A loop cysteine, flanked by a methionine and a proline, marked the binding site on the target, an acyl-CoA hydrolase from Bacillales. The site also took in a threonine-rich loop, strands bearing valines, and a helix lined with lysines and arginines.

Target sequence: MHRSVEREEPNPTAHARQAPGAKPCRESRVVKTRLIFPKDTNRHGTLFGGELMRDIDDVAAIAAMRHSRRQVVTASIDSIDFLRPIAQNDAITLEAFVTWTGTTSMEVFVKVIAEDMLSGEREVAATAFATFVALDDAMCPAPVPPVYPETEEERLLYDGAPERVAERKRRKEKSRAFARLFEIGRRDG

Starting binder, an 88-residue helical minibinder: SEIERLIRQIQESNDAPYQARLVERLIPEMRRFAEEHDDEDLELATDVAKSHFRRLRREYAGDPAKLSQAARDIASALGILYAIPLAQ

Co-folded model of the target and the binder:
């Protein structure tokens, strides 16, 4: 069927899908599964937060690269919610995809699913959002294609992005104000 | 605008130290513009460009041709972003 300029644009999701060069969230999807070994855990037998953050950044970067087909740089890890401890002998599966785009930036959602390998019980152990900037061949910021959601999960994440952007901005403003206090406190007072 | 003027001066010159000083002026102007228009995306891109150019200035200190091209690349990238409509 040939589309025409007279076609209606009923809602934001439908509008995003029709943007030139737009890509679905699924095109960026990354899945990684690994076991948790004792060397990865603290004294309590739970996965080090730093190890988990590295796993999250790795899969999120791949998602951003798949979406943009460009090199990327991590601009921020915007939030991580630890919902339960991840124990040695668990397996974790990290699932990531791009949920929203600015002009050069991409927001990636990461879901970390822990599986108890003895019982087979699975649950979401962590979620995260991270922001990446795409780079051109000269390693300068470059535009990215728009993203559009297809599933209910993707749509909820896509629709929620404006609020997350606003929260990120407020957090940065508070952090700058707080940093100015540290600069004052660095003097021999 | 001062941003458009700085971009033009960078593109029209072959004097790498001059171009580098102009990039160092362009970046704060772009950041101020982004902040004044509440454009966090442009602010972020400008900070990335700043970090990148700082690295290249060190790397290409002995290579004026590469430094000049790096300055032009930064100006071109920021110019493209500056021309994209604000107020999403």
């Amino acid at each position: 069927m040939h589309r025409s300029v007279e076609r209606e644009e009923p809602n934001p999701t439908a509008h995003a899908r029709q943007a030139p060069g737009a890509k679905p969230c699924r095109e960026s999807r990354v899945v990684k599964t690994r076991l948790i070994f004792p060397k990865d855990t603290n004294r309590h037998g739970t996965l080090f937060g730093g190890e988990l953050m590295r796993d999250i950044d790795d899969v999120a970067a791949i998602a951003a690269m798949r979406h943009s087909r460009r090199q990327v740089v991590t601009a921020s890890i915007d939030s991580i919610d630890f919902l339960r401890p991840i124990a040695q002998n668990d397996a974790i599966t990290l699932e990531a995809f791009v949920t929203w785009t600015g002009t050069t930036s991409m927001e990636v959602f990461v879901k970390v699913i822990a599986e108890d390998m003895l019982s087979g019980e699975r649950e979401v152990a962590a979620t995260a959002f991270a922001t990446f900037v795409a780079l051109d061949d000269a390693m300068c910021p470059a535009p990215v294609p728009p993203v559009y959601p297809e599933t209910e999960e993707e749509r909820l994440l896509y629709d929620g992005a404006p609020e997350r952007v606003a929260e990120r901005k407020r957090r940065k403003e508070k952090s700058r104000a707080f940093a100015r206090l540290f600069e004052i406190g660095r003097r021999d007072g | 605008s001062e941003i458009e003027r700085l971009i033009r001066q960078i593109q029209e010159s072959n004097d790498a130290p001059y171009q580098a000083r102009l990039v160092e002026r362009l970046i704060p102007e772009m950041r101020r513009f982004a902040e004044e228009h509440d454009d966090e995306d442009l602010e972020l891109a400008t900070d990335v460009a700043k970090s990148h150019f700082r690295r290249l200035r060190r790397e290409y200190a002995g290579d004026p041709a590469k430094l000049s091209q790096a300055a032009r690349d930064i100006a071109s990238a920021l110019g493209i972003l500056y021309a994209i409509p604000l107020a999403q």

All structures and binding effects described here were computed, and none was measured. Each mutant was built on and compared with the baseline, the best design up to that point.

## Mutant 1

With Q9E, H52R, Q69R and A77S, predicted affinity decreased sharply. Binder His52 had hydrogen-bonded to the backbone of target Ala138 and Met139, and binder Ala77 had rested on target Cys140, while neither glutamine had a lasting contact. The mutant could not be placed reliably, so the cause remained unclear.

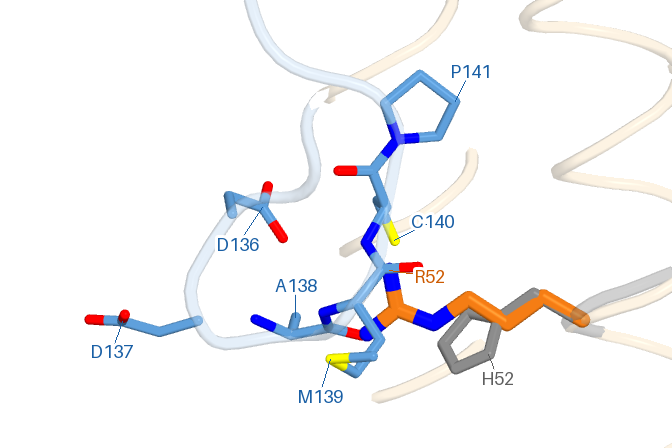
H52R laid onto the baseline pose near target Asp136 to Pro141, with the old side chain gray, the new one orange and target residues blue. Throughout, dashed lines are the polar contacts of just the one model drawn; the discussion ignores those that don't recur across predictions.

## Mutant 2

The combination E40F, D41S, L44G and A45V was predicted to bind far worse, and gave no dependable pose. Binder Asp41 had hydrogen-bonded to target Ser105 and the backbone of Thr103 and Thr104, while binder Leu44 had covered target Ala75 and Val133. Shortening both may have removed polar and hydrophobic support together, although neither mutation was isolated.

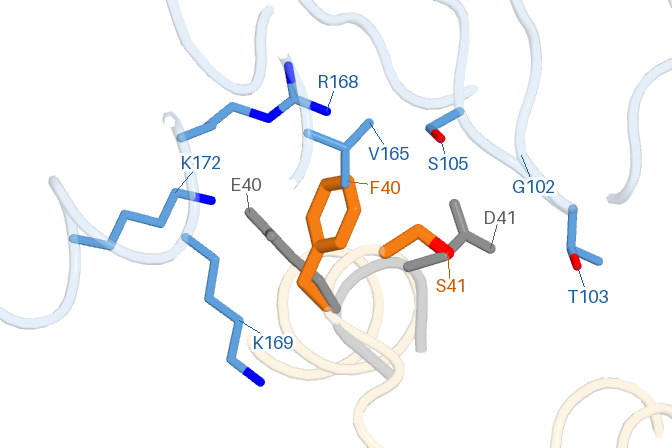
E40F and D41S on the baseline pose, with target Thr103, Ser105, Lys169 and Lys172.

## Mutant 3

R31A, E40Q, L44N and H52E made predicted binding much weaker. Binder Glu40 had formed a salt bridge with target Lys172, which neutral glutamine cannot do, and L44N put a polar amide where leucine had met a hydrophobic surface. Without a trustworthy model of the complex, these remained only possible causes.

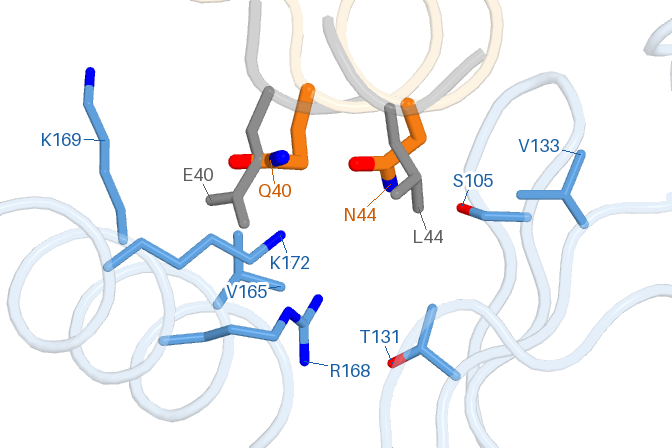
E40Q and L44N on the baseline pose, near target Thr131, Val133, Lys169 and Lys172.

## Mutant 4

P85K left predicted affinity about the same. Neither proline nor lysine at this position in binder helix 4 kept a steady contact with the target. The modelled pose changed, but the starting design remained the baseline.

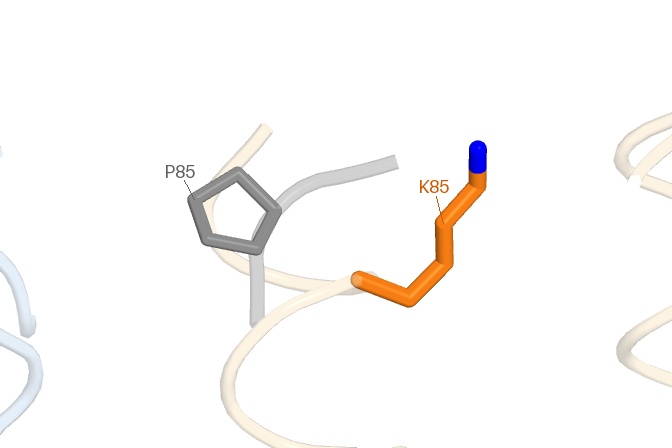
P85K with the old binder laid onto the new pose, and no target residue near enough to draw.

## Mutant 5

A mutant carrying E43D, H52N, D73E and L81F was expected to reduce affinity greatly. Binder Glu43 had paired with target Arg176, and binder His52, Asp73 and Leu81 had lain against target Met139, Ala138 and Thr104, respectively. The mutations preserved charge but altered size, suggesting a problem of fit, though no reliable pose emerged to show where.

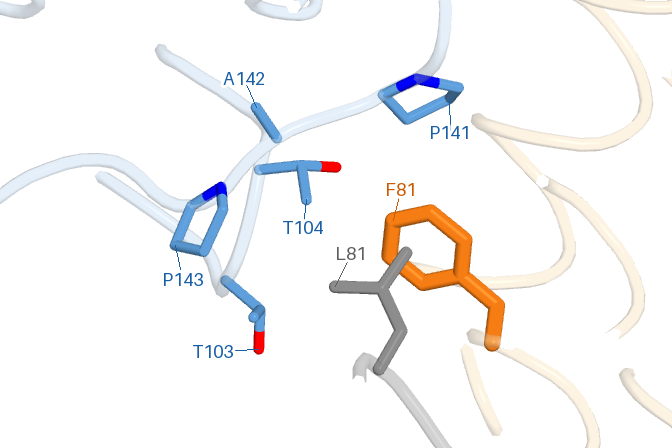
L81F beside target Thr103, Thr104, Pro141 and Pro143.

## Mutant 6

After R31K, D41L, L44E and A77V, the binder was predicted to bind far more weakly, and its placement became uncertain. Leucine could not reproduce the side-chain hydrogen bonds of binder Asp41, and L44E introduced a charge at a position that had faced target Ala75 and Val133. Either could plausibly have contributed.

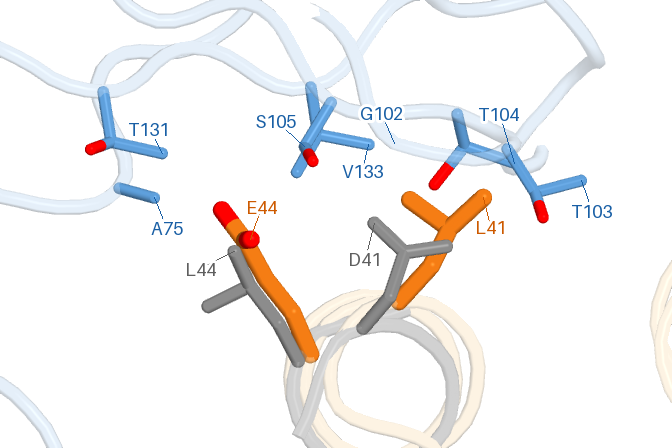
D41L and L44E on the baseline pose, with target Ala75, Gly102 to Ser105 and Val133.

## Mutant 7

With E40F alone, predicted affinity increased. Glu40, in binder helix 3, had touched target Lys169 and formed a salt bridge with Lys172, whereas the phenylalanine lay against target Arg168, Lys169 and Lys172. These basic side chains have long hydrocarbon stems, and covering them with a ring apparently outweighed the lost charge pair.

Binder Leu44 also shifted from target Ala75 and Val133 to Lys172, and binder His52 lost its hydrogen bond to target Met139. E40F was carried forward into the new baseline. Its effect here suggested that the accompanying mutations had driven the loss in mutant 2.

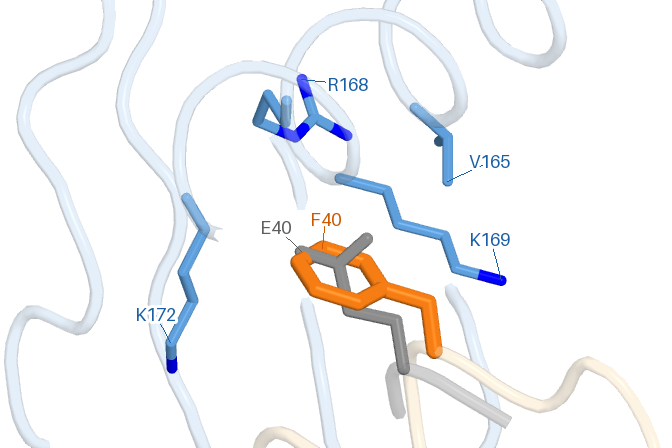
E40F beside target Val165, Arg168, Lys169 and Lys172.

## Mutant 8

F40W, D47E, A49M and A77M together decreased predicted affinity steeply. In the baseline, binder Asp47 formed salt bridges with target Lys172 and Arg176, and binder Ala49 and Ala77 sat against target Pro141 and Cys140, respectively. Every mutation enlarged a contacting side chain, so crowding was plausible, but there was no credible pose to confirm it.

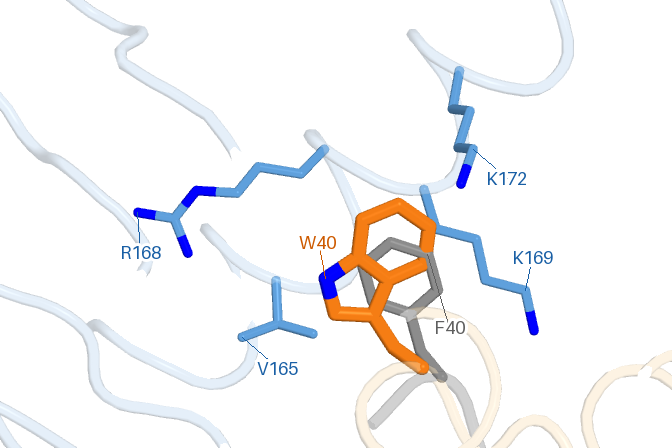
F40W with target Val165, Arg168, Lys169 and Lys172.

## Mutant 9

The mutant with P28A, H52R, I74A and P85K was predicted to bind more tightly. Binder Arg52 kept the histidine's hydrogen bond to the target Ala138 backbone and its contact with Met139, and also reached Cys140. Binder position 74, previously resting on that cysteine, now only grazed it. Farther along helix 4, binder Leu81 gained contact with target Pro141, and binder Ile84 with target Thr103 and Pro143.

The smaller Ala74 may have let that helix settle differently. Binder positions 28 and 85 still made no lasting contact, but no mutation could be credited separately. All four entered the baseline.

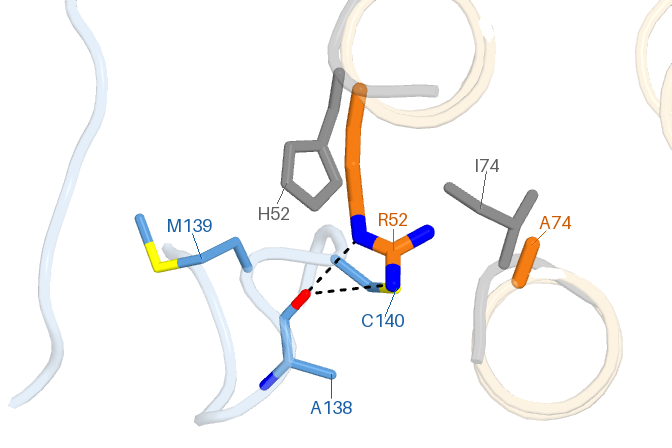
H52R and I74A around target Ala138, Met139 and Cys140.

## Mutant 10

For D41N, predicted binding was far weaker. Binder Asp41 had nestled against target Gly102 and Thr103, hydrogen-bonding to the backbone of Thr103 through Ser105 and to the Ser105 side chain. The mutant adopted another pose, in which Asn41 merely brushed target Ser175 and Ala179. Asparagine is similar in size, so the loop probably favored a charged carboxylate that accepts hydrogen bonds at both oxygens.

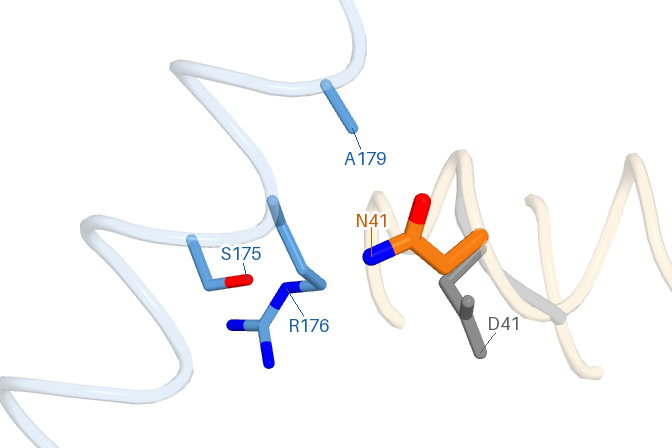
D41N with the old binder laid onto the new pose, near target Ser175, Arg176 and Ala179.

## Mutant 11

A49M was expected to reduce affinity. The alanine in binder helix 3 had touched target Pro141, and methionine reached Cys140 as well. Binder Val48 regained contact with target Pro141, but binder Leu81 lost it, and binder Arg52 lost its hydrogen bond to target Ala138. The extra bulk appeared to disturb the neighboring contacts.

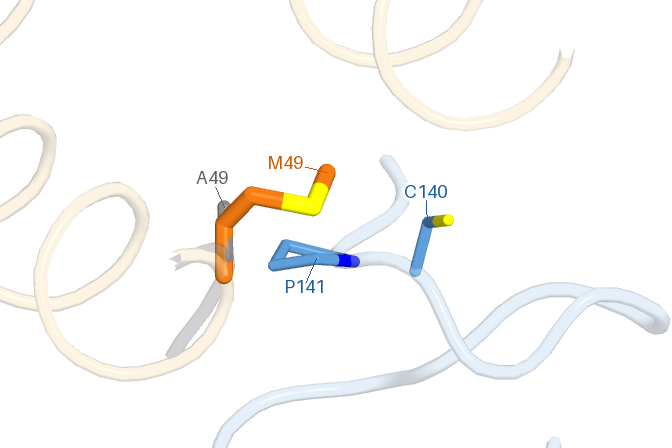
A49M against target Cys140 and Pro141.

## Mutant 12

D73A produced a large decrease in predicted affinity. Asp73, in binder helix 4, had leaned on target Ala138, which alanine scarcely reached. Binder Arg52 again lost its hydrogen bond, and binder Leu81 left target Pro141, while added contacts at binder Asp41 and Leu44 did not compensate. The aspartate may have helped align Arg52 with the target loop.

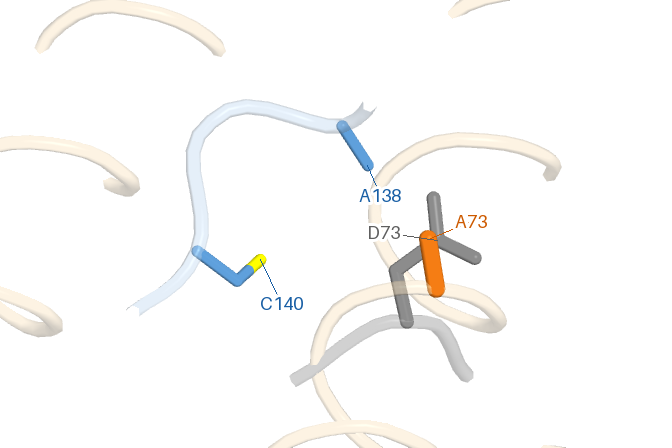
D73A near target Ala138 and Cys140.

## Mutant 13

With V48T, A49V, S51A and Q69E, the binder was predicted to bind much worse. Binder Val48 had covered target Val73 and Val133, and binder Ala49 had met target Pro141. The pose changed, leaving none of the mutated residues in steady contact. A hydroxyl on the hydrophobic patch or branching beside the proline could have been responsible.

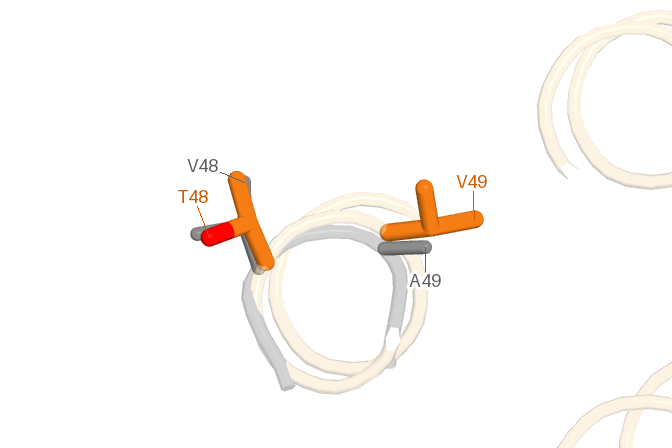
V48T and A49V with the old binder laid onto the new pose, and no target residue within drawing range.

## Mutant 14

Q11M, V23A, R52H and I80T left predicted binding essentially unchanged, and the baseline was retained. Binder His52 kept the hydrogen bond to target Ala138 and the contact with Met139, but not with Cys140. Binder position 80 skimmed target Pro143 before and after, and binder positions 11 and 23 stayed outside the interface. Histidine thus seemed an adequate substitute, arguing against arginine alone explaining mutant 9.

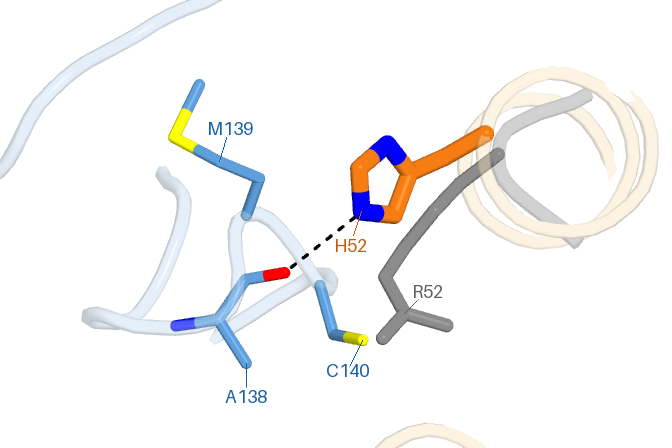
R52H beside target Ala138, Met139 and Cys140.

## Mutant 15

The set R31Q, L44M, R52W and A77S was predicted to bind more weakly. R31Q removed a positive charge near target Arg176, binder Met44 traded target Lys172 for Ala75, Ser105, Thr131 and Val133, and binder Ser77 added a hydrogen bond to target Asp136. However, binder Trp52 touched only target Met139, without the backbone hydrogen bond, and binder Leu81 slid from target Pro141 and Pro143 to Thr103. These losses may have outweighed the gains.

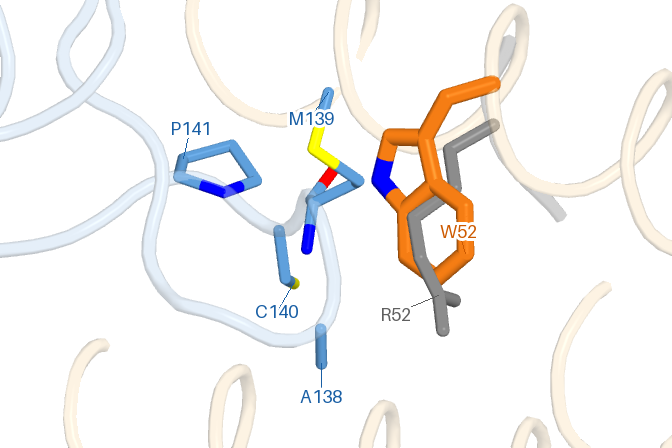
R52W with target Ala138 to Pro141.

## Mutant 16

With R52A, predicted affinity decreased greatly. The arginine had hydrogen-bonded to target Ala138 and lain across Met139 and Cys140, whereas alanine made only a glancing contact with Met139. Binder Val48 gained contact with target Pro141 as binder Leu81 lost it. This single mutation pointed to position 52 as a major hold on the cysteine loop.

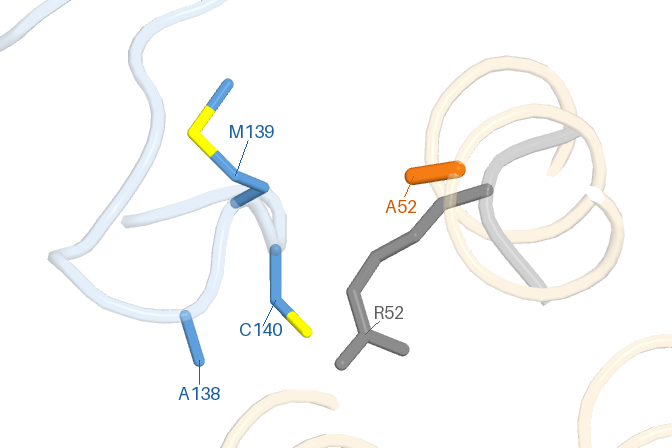
R52A near target Ala138, Met139 and Cys140.

## The final design

Mutant 9 was the best overall, carrying P28A, E40F, H52R, I74A and P85K. It was predicted to bind far better than the starting design, and its interface was modelled with confidence.

Final sequence: SEIERLIRQIQESNDAPYQARLVERLIAEMRRFAEEHDDFDLELATDVAKSRFRRLRREYAGDPAKLSQAARDAASALGILYAIKLAQ

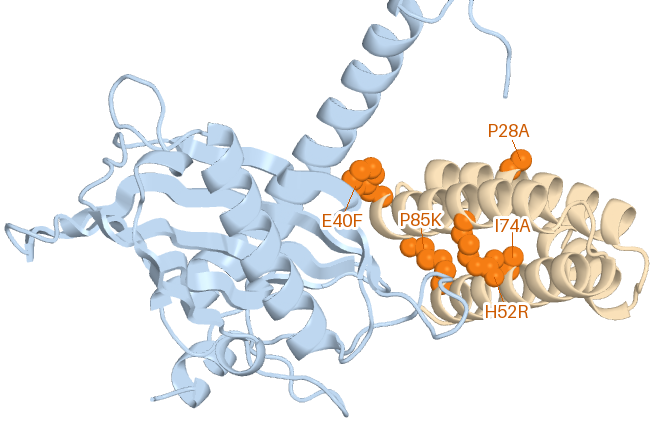
The whole final complex, with the target pale blue, the binder pale orange and side chains that differ from the start as orange spheres.

## What the predictions favored

Binder helix 3 carried most of the interface. The predictions favored Asp41 for hydrogen bonding to the target's Thr103 to Ser105 segment, and Phe40 for covering the stems of its basic helix, where binder Asp38, Glu43 and Asp47 supplied salt bridges. Binder position 52 suited arginine or histidine, each able to donate a hydrogen bond to the target Ala138 backbone while resting on Met139.

Around these, the favored binder kept Asp73 against target Ala138, hydrophobic Val48 over the target's strand valines, and small Ala49 beside target Pro141. Binder Leu81 and Ile84 covered the target's loop prolines and threonines, though their roles were not tested singly.

The predictions argued against neutralizing binder Asp41, trimming positions 52 or 73 to alanine, and enlarging Ala49. Evidence against enlarging binder Ala45 or Ala77, or making positions 44 or 48 polar, came only from combined mutations. Extra contacts brought no predicted benefit when the hydrogen bond to target Ala138 was lost along the way.